Side-chain edits to a minibinder against a Dabb family protein

The starting design was a 94-residue helical minibinder that lay with its third and fourth helices against a Dabb family protein from Clostridia. All structures and all shifts in binding described here were computed, and none was checked by experiment.

Target sequence, possibly one domain of the protein: MIRHIVLFRIRDEFKDEIPQLVKNFYGMKGKIEGMLDLEAGQDVLHSERSYDLALITVFDSMASFQAYQTHPVHMPVKKRMHEVRSASVACDYEF

Starting design: LLEAFQKLIDELKKAGDNPGDQQEIANLITELMGKAAEFAKKVNAEDREFLESFIEMLELYRKGIPLPQNDRDELLELVSYGKEKVKAMMIAHS

Predicted structure:
Amino acid sequence: MIRHIVLFRIRDEFKDEIPQLVKNFYGMKGKIEGMLDLEAGQDVLHSERSYDLALITVFDSMASFQAYQTHPVHMPVKKRMHEVRSASVACDYEF
Amino acid sequence: LLEAFQKLIDELKKAGDNPGDQQEIANLITELMGKAAEFAKKVNAEDREFLESFIEMLELYRKGIPLPQNDRDELLELVSYGKEKVKAMMIAHS
């Protein structure tokens, strides 16, 4: 299985949108073949090293994770994230 | 088409933040989108759906130029995956 973890920083003018961005992530749940789990949340600590929100997804295989990248359910969510984020970092591990 | 993939891959690996490099990335994305759209006319419905989604993803990156390093790395992963998919399509349709 693959766990895909992404942390996002959101541009200052869009920070009030973060609850909706989390809701958009949850809107993908159950709609993508090979995605076994999805969790997302807004940061509550607000420290200097904190990002603003996280997405954590689990895929049954690397192939399912790769197919997710171009999946039509994922695409509008990815599009909005590209428009509002100022930074992202990721970690992908097998388990 | 595979040459357009490779040109973009090579540019993404060497590009910096300067406007010249960013404009070259934009030009290569546009070239790849055009060639992928032409190839999409020649393939089955399933492969066409992939290519159309892939082209839409490329447009997201083009609109985001200038691309910071992390976004260039993300695009490199996408383009590398797309190249392998297209190679498989060419074998299946040859």
């Amino acid at each position: 299985m693959i766990r895909h973890i992404v942390l996002f920083r959101i541009r200052d003018e869009f920070k009030d949108e973060i609850p909706q961005l989390v809701k958009n992530f949850y809107g993908m749940k159950g709609k993508i073949e090979g995605m076994l789990d999805l969790e997302a949340g807004q940061d509550v600590l607000h420290s200097e090293r904190s990002y603003d929100l996280a997405l954590i997804t689990v895929f049954d295989s690397m192939a399912s994770f790769q197919a997710y990248q171009t999946h039509p359910v994922h695409m509008p969510v990815k599009k909005r994230m590209h428009e509002v984020r100022s930074a992202s970092v990721a970690c992908d591990y097998e388990f | 088409l595979l040459e357009a993939f490779q040109k973009l891959i090579d540019e993404l690996k060497k590009a910096g933040d300067n406007p010249g490099d960013q404009q070259e990335i934009a030009n290569l994305i546009t070239e790849l989108m055009g060639k992928a759209a032409e190839f999409a006319k020649k393939v089955n419905a399933e492969d066409r759906e992939f290519l159309e989604s892939f082209i839409e993803m490329l447009e997201l990156y083009r609109k985001g130029i200038p691309l910071p390093q992390n976004d260039r790395d993300e695009l490199l992963e996408l383009v590398s995956y797309g190249k392998e998919k297209v190679k498989a399509m060419m074998i299946a349709h040859s």

On binder helix 3, F50 rested against target T70, while S53, E56 and M57 gathered around target M75. Binder M57 also reached target K78, and binder L60 and Y61 met target K79 and H82, respectively. Helix 4 was the more polar side. Its N70 hydrogen-bonded to the backbone of target S88, its D71 and E74 formed salt bridges with target R85, and E74 also paired with target K78. Binder Y81 lay against target Q66.

1. The edits S53->A + N70->L + L78->P made the design less likely to bind, by the model, and left it without a reliable placement. In the parent (the best design so far), S53 had touched target M75, N70 had bonded to target S88, and L78 had grazed target Q69 and T70. Leucine has no hydrogen-bonding side chain, and proline may have distorted helix 4, but the effects could not be separated.

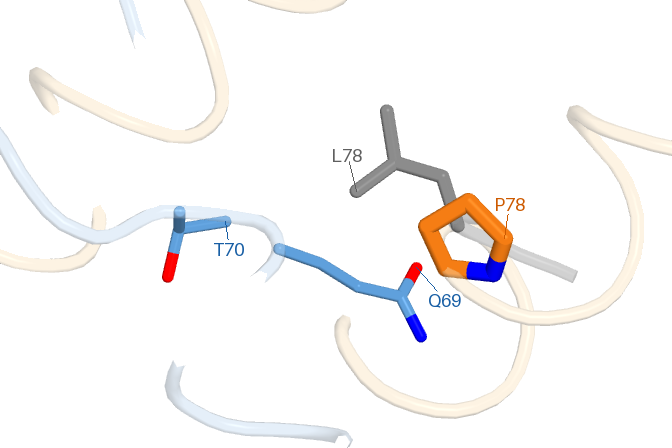
L78->P is laid onto the parent's pose near target Q69 and T70, with the old side chain gray, the new one orange and target residues blue. In every panel, a dashed line is a polar contact in that particular model; some don't hold up in repeat predictions, and the text doesn't count them.

2. With F50->W, predicted affinity stayed about level, and the parent was kept. Tryptophan preserved the contact with target T70 and added a hydrogen bond to it, which phenylalanine cannot offer. The extra bond brought no evident advantage.

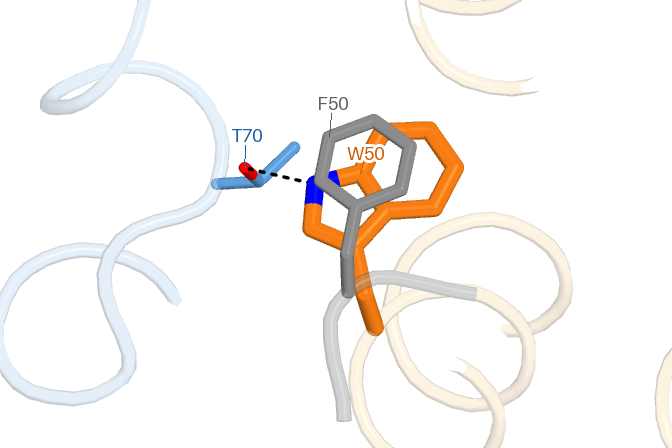
F50->W is shown beside target T70.

3. L78->F was comparable to the parent by the score and was not retained. Where leucine had only brushed target Q69 and T70, the ring settled against target T70, M75 and K78. Binder E56 and M57 also gained contact with target K79, the former through a salt bridge. The contacts did not explain why this fuller interface fared no better.

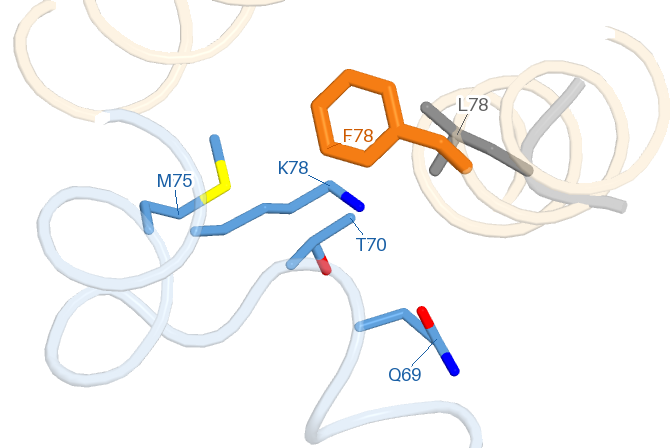
L78->F is shown with target Q69, T70, M75 and K78.

4. After E56->G + L60->I + E74->D, predicted affinity fell, and no dependable complex emerged. Glycine removed the side chain that had met target M75, isoleucine changed the shape facing target K79, and aspartate shortened the acid that had reached target K78 and R85. Any of these could have contributed, as could the lower helix propensity of all three replacements.

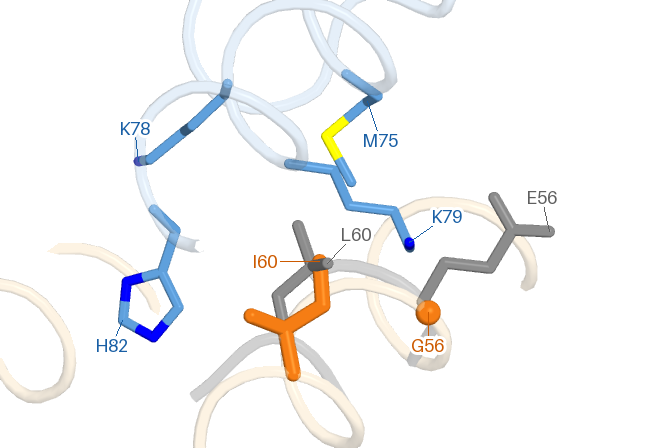
L60->I and E56->G appear with target M75, K78, K79 and H82.

5. The combination S53->L + E56->D + E74->K was inferior by the score, and its position on the target was uncertain. The first two edits altered neighbours of target M75. The third put a positive charge where glutamate had paired with target K78 and R85, making repulsion a plausible, though unisolated, cause.

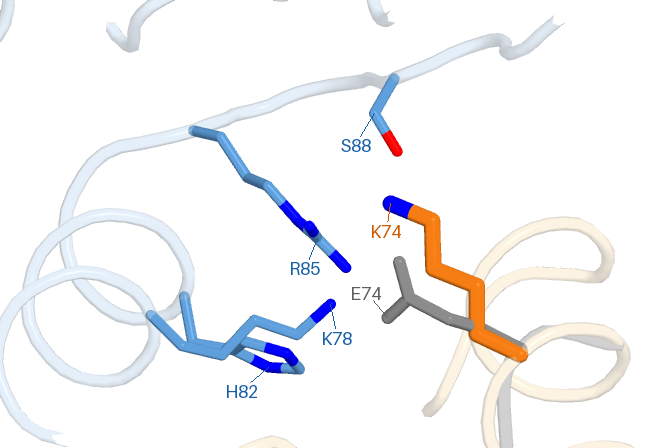
E74->K is laid onto the parent's pose among target K78, H82, R85 and S88.

6. S53->Y + L60->R lowered predicted affinity and gave no trustworthy pose. Tyrosine may have been too bulky for the place serine had occupied beside target M75. Alternatively, arginine may have been repelled by target K79, against which leucine had rested.

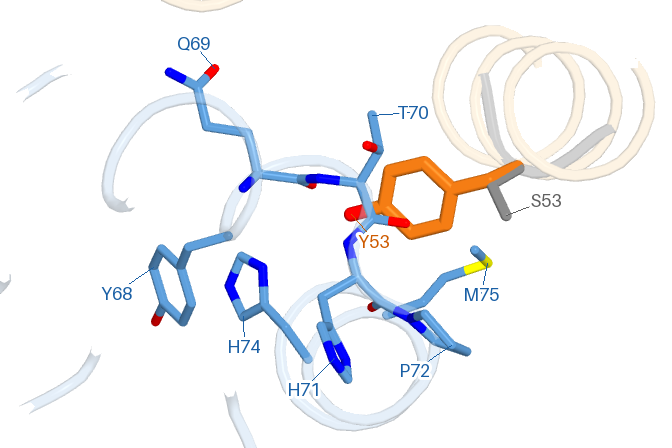
S53->Y is laid onto the parent's pose near target residues including T70, H71, P72 and M75.

7. The design carrying L60->M + Y61->I + E74->F was less likely to bind, by the model, which found no convincing arrangement. The parent's contacts with target K79 and H82, and its salt bridges to target K78 and R85, had involved these side chains. Phenylalanine could not replace the charge pairing, although the other edits may also have mattered.

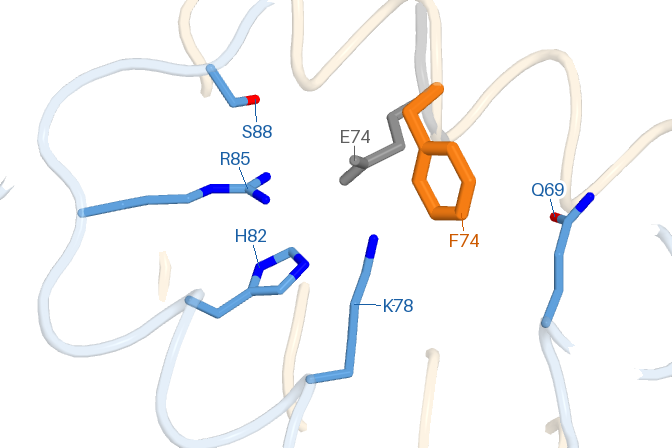
E74->F is laid onto the parent's pose with target Q69, K78, H82, R85 and S88.

8. E56->D + L60->K proved inferior by the score, with the binding geometry unresolved. Aspartate had less reach than the glutamate that had touched target M75. Lysine replaced a hydrophobic neighbour of target K79 with a like charge, which probably suited that surface poorly.

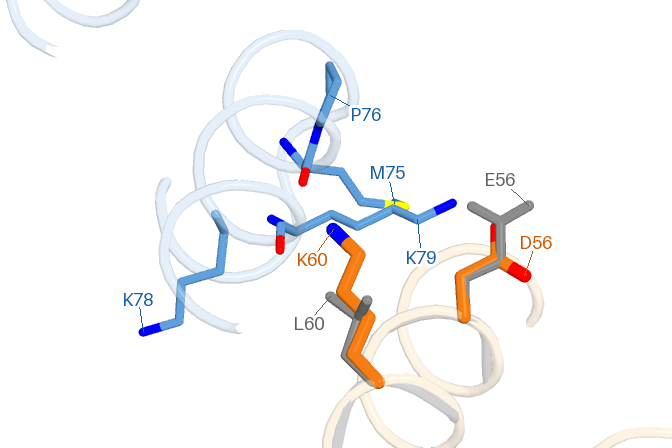
L60->K and E56->D appear with target M75, P76, K78 and K79.

9. H93->N left predicted affinity essentially unchanged, so the starting design remained the parent. Neither side chain, near the end of binder helix 4, made lasting contact with the target.

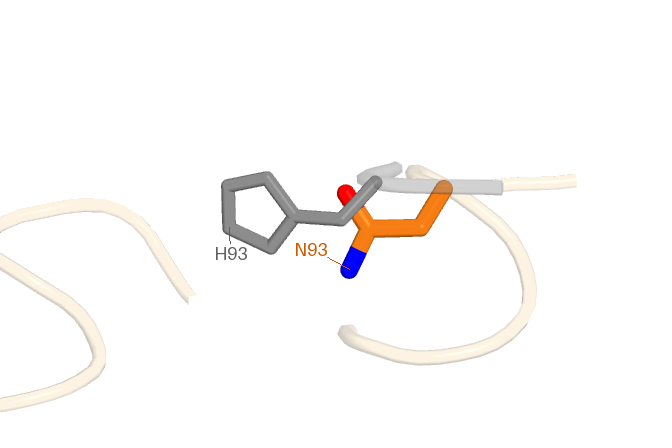
H93->N is shown with no target residue close enough to draw.

10. With M57->I + D71->E + Y81->S, predicted affinity rose, and this design became the parent. Tyrosine had simply leaned on target Q66, whereas serine hydrogen-bonded to that residue's backbone and to target T70, and also touched target Q69. Binder I57 kept target M75 but exchanged target K78 for K79, and binder E71 gave up the salt bridge to target R85. Elsewhere, binder F50, L60 and E77 gained contact with target M75, E83 and Q69, respectively. The small serine may have allowed a closer fit, but the gain belonged to the three edits together.

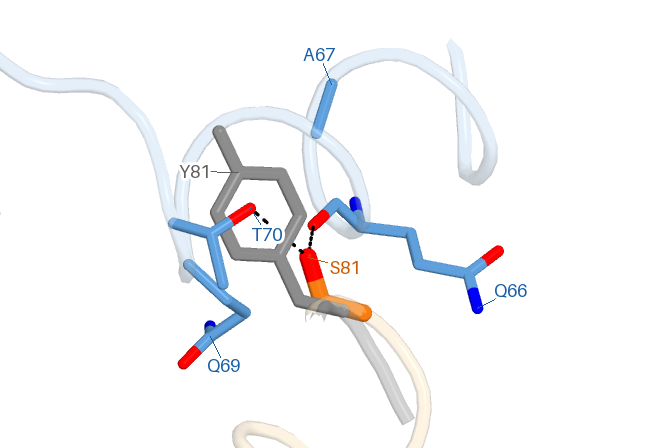
Y81->S is shown by target Q66, A67, Q69 and T70, with the old binder laid onto the new pose.

11. E56->D + N70->H was inferior to the new parent by the score. Aspartate turned a packing contact with target K79 into a salt bridge, and binder E74 gained a hydrogen bond to target S88. Histidine, however, only skimmed S88, whose backbone asparagine had bonded. That loss may have outweighed the gains, though the shorter acid could also have been responsible.

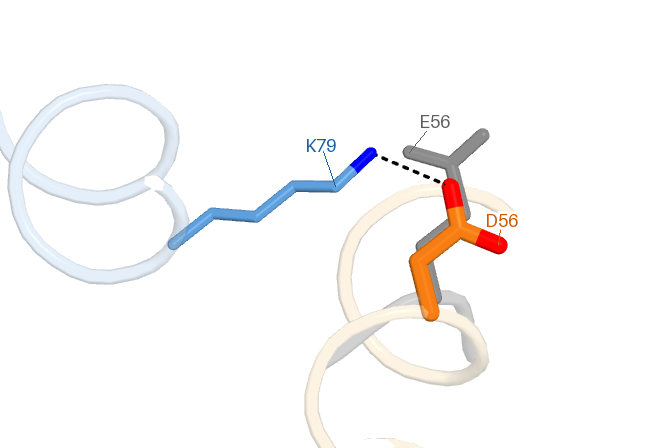
E56->D is shown beside target K79.

12. F50->M + L60->Y + E77->N made binding less likely, by the model. Methionine added contact with target P72, while asparagine withdrew from target Q69 and removed a like charge near target D92. Tyrosine bonded to the backbone of target H82 but lost leucine's contacts with target K79 and E83. Binder Y61 and N70 also lost their hydrogen bonds, and binder I57 left target M75, suggesting a wider disturbance of the fit.

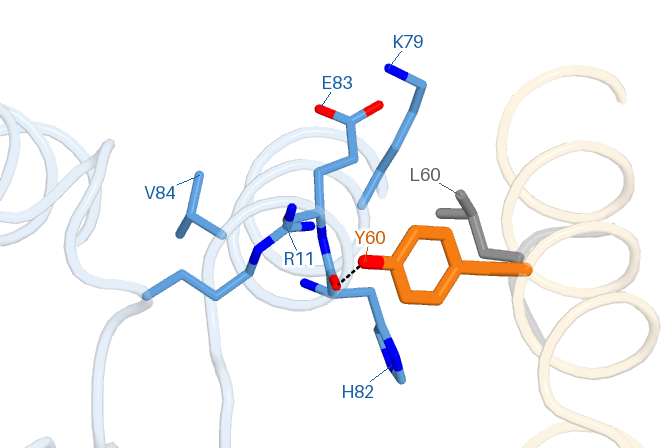
L60->Y appears among target R11, K79, H82, E83 and V84.

13. E77->T was about equal to the parent by the score and was not carried forward. Threonine maintained contact with target Q69, and binder I57 gained target K78. Removing the negative charge near target D92 did not help, so that repulsion was probably minor.

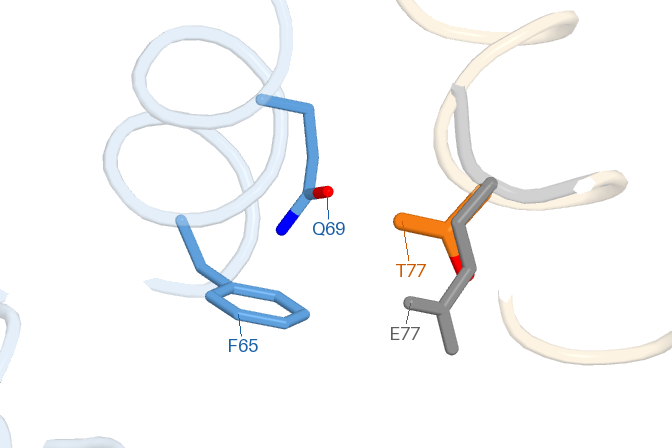
E77->T is shown with target F65 and Q69.

14. The pair F50->W + S53->L was superior by the score and became the parent. Tryptophan retained target T70 and M75, added target P72, and hydrogen-bonded to the T70 backbone. Serine had scarcely reached target M75, whereas leucine covered both it and target P76. Better burial of this nonpolar patch plausibly outweighed the loss of binder E77's contact with target Q69 and binder K85's bond to target T70. Tryptophan alone had been neutral in design 2, but in another parent, so leucine could not take sole credit.

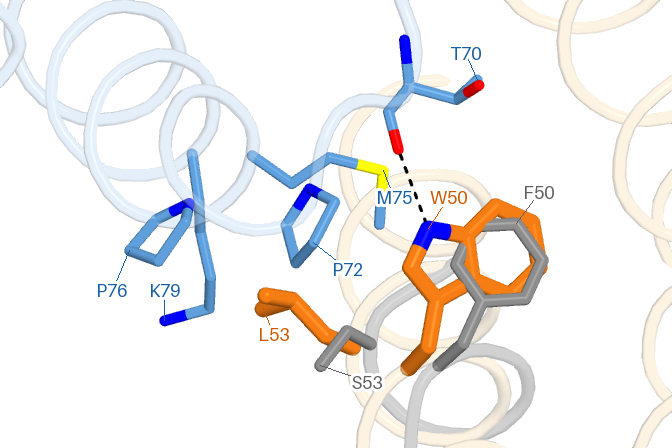
F50->W and S53->L appear with target T70, P72, M75, P76 and K79.

15. On the edit L60->A, predicted affinity fell sharply, and the binder could no longer be placed with confidence. Leucine had spanned target K79, H82 and E83. A methyl group was presumably too short to cover them: even charged residues offer hydrocarbon stems to a nonpolar partner.

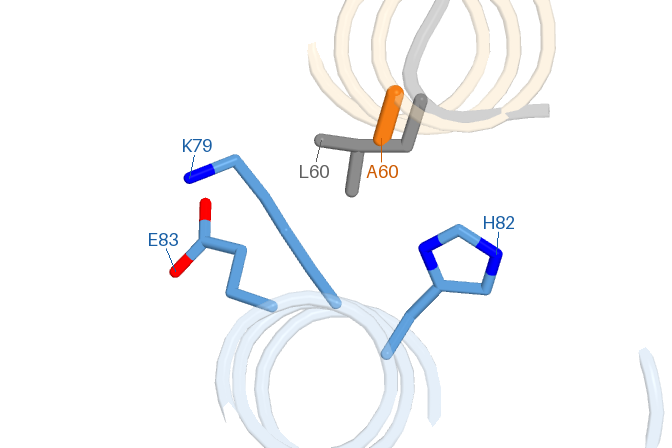
L60->A is shown with target K79, H82 and E83.

16. L53->W made the design far less likely to bind, by the model. Tryptophan kept leucine's contacts with target M75 and P76 and added target K79. Yet binder Y61 lost its hydrogen bond to target K78, and binder S81 lost those to target Q66 and T70. The large ring may have shifted the binder, gaining local contact at the expense of distant bonds.

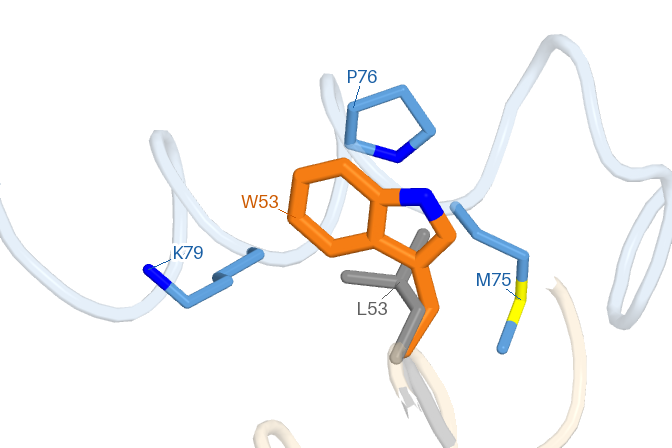
L53->W is shown with target M75, P76 and K79.

17. E74->Q reduced predicted affinity. The salt bridge to target R85 gave way to hydrogen bonds with target R85 and S88, and binder E71 took up the charge pairing. Meanwhile binder L53 lost target M75, and binder Y61 and S81 lost bonds to target K78 and Q66, respectively. Since glutamine is close to glutamate in size, the charge at this position probably mattered.

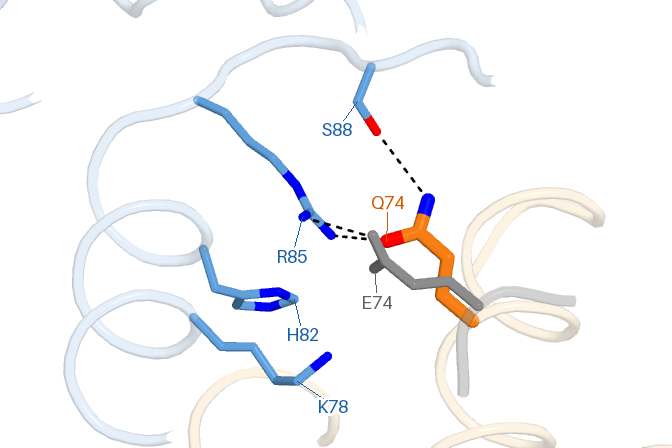
E74->Q appears among target K78, H82, R85 and S88.

18. L53->W + E77->L was inferior to the parent by the score. Tryptophan again extended to target K79, and leucine lay against target F65 and Q69, where glutamate had made only glancing contact with Q69. Binder S81, however, lost both its packing and its hydrogen bond with target T70. As in design 16, bulk at binder position 53 seemed to loosen the hold of helix 4.

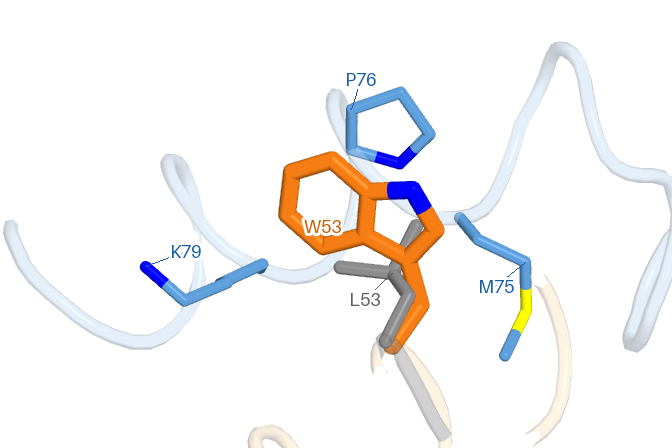
L53->W appears beside target M75, P76 and K79.

19. With L78->F, predicted affinity rose greatly, and the edit was kept. Leucine had met only target K78, whereas phenylalanine spanned target T70, M75 and K78. Binder I57 and Y61 also closed against target K78, and binder F54 moved its contact from target M75 to T70. The ring had touched the same residues to no benefit in design 3, so its value apparently depended on the edits adopted since, which may have completed a hydrophobic cluster around it.

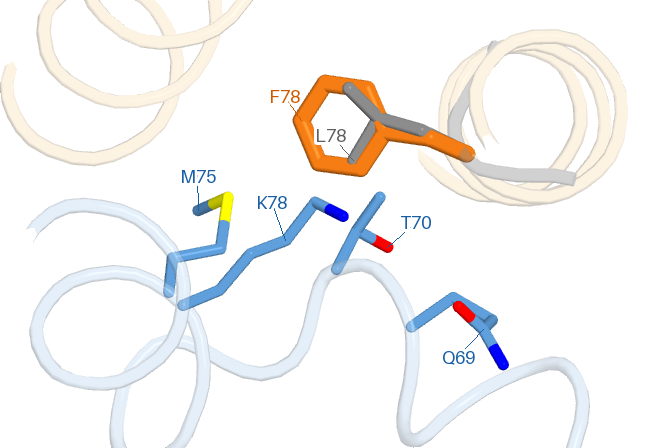
L78->F appears with target Q69, T70, M75 and K78.

Design 19 was the best overall, with a confidently modelled interface and a predicted affinity far above that of the start. It carried F50->W + S53->L + M57->I + D71->E + L78->F + Y81->S.

Final design: LLEAFQKLIDELKKAGDNPGDQQEIANLITELMGKAAEFAKKVNAEDREWLELFIEILELYRKGIPLPQNERDELLEFVSSGKEKVKAMMIAHS

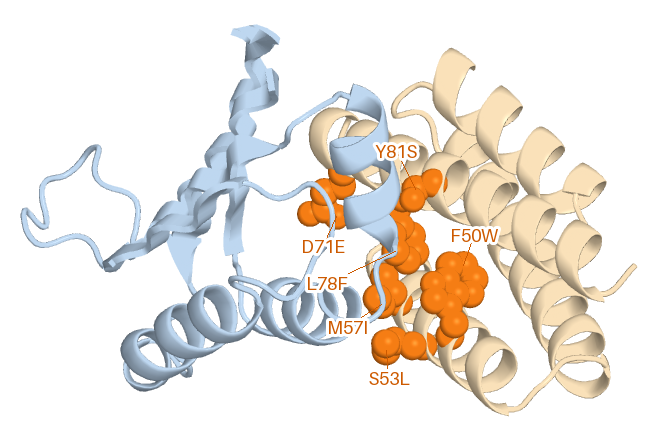
The final complex is shown with the target pale blue, the binder pale orange and side chains that differ from the start as orange spheres.

Against this target, the predictions favored hydrophobic cover over the largely helical surface around target T70, M75, P76, K78 and K79. On the binder, that meant tryptophan at 50, leucine at 53, isoleucine at 57 and phenylalanine at 78, supported by F54. These were best treated as a set, because neither aromatic edit had helped the starting design alone. Binder L60 extended the cover across target K79, H82 and E83. Polar groups bordered it: binder Y61 bonded to target K78, the charged binder E74 paired with target R85, and the small binder S81 bonded to target Q66 and T70.

Single edits to the binder argued against alanine at 60, tryptophan at 53 and loss of the charge at 74. Basic residues at 60, aspartate at 56, replacement of N70 and proline at 78 were disfavored too, though seen only in combinations. Binder positions 77 and 93 tolerated a polar substitution. Added contact was not enough by itself: the predictions favored side chains that filled the nonpolar centre while preserving the bonds made by binder Y61, E74 and S81.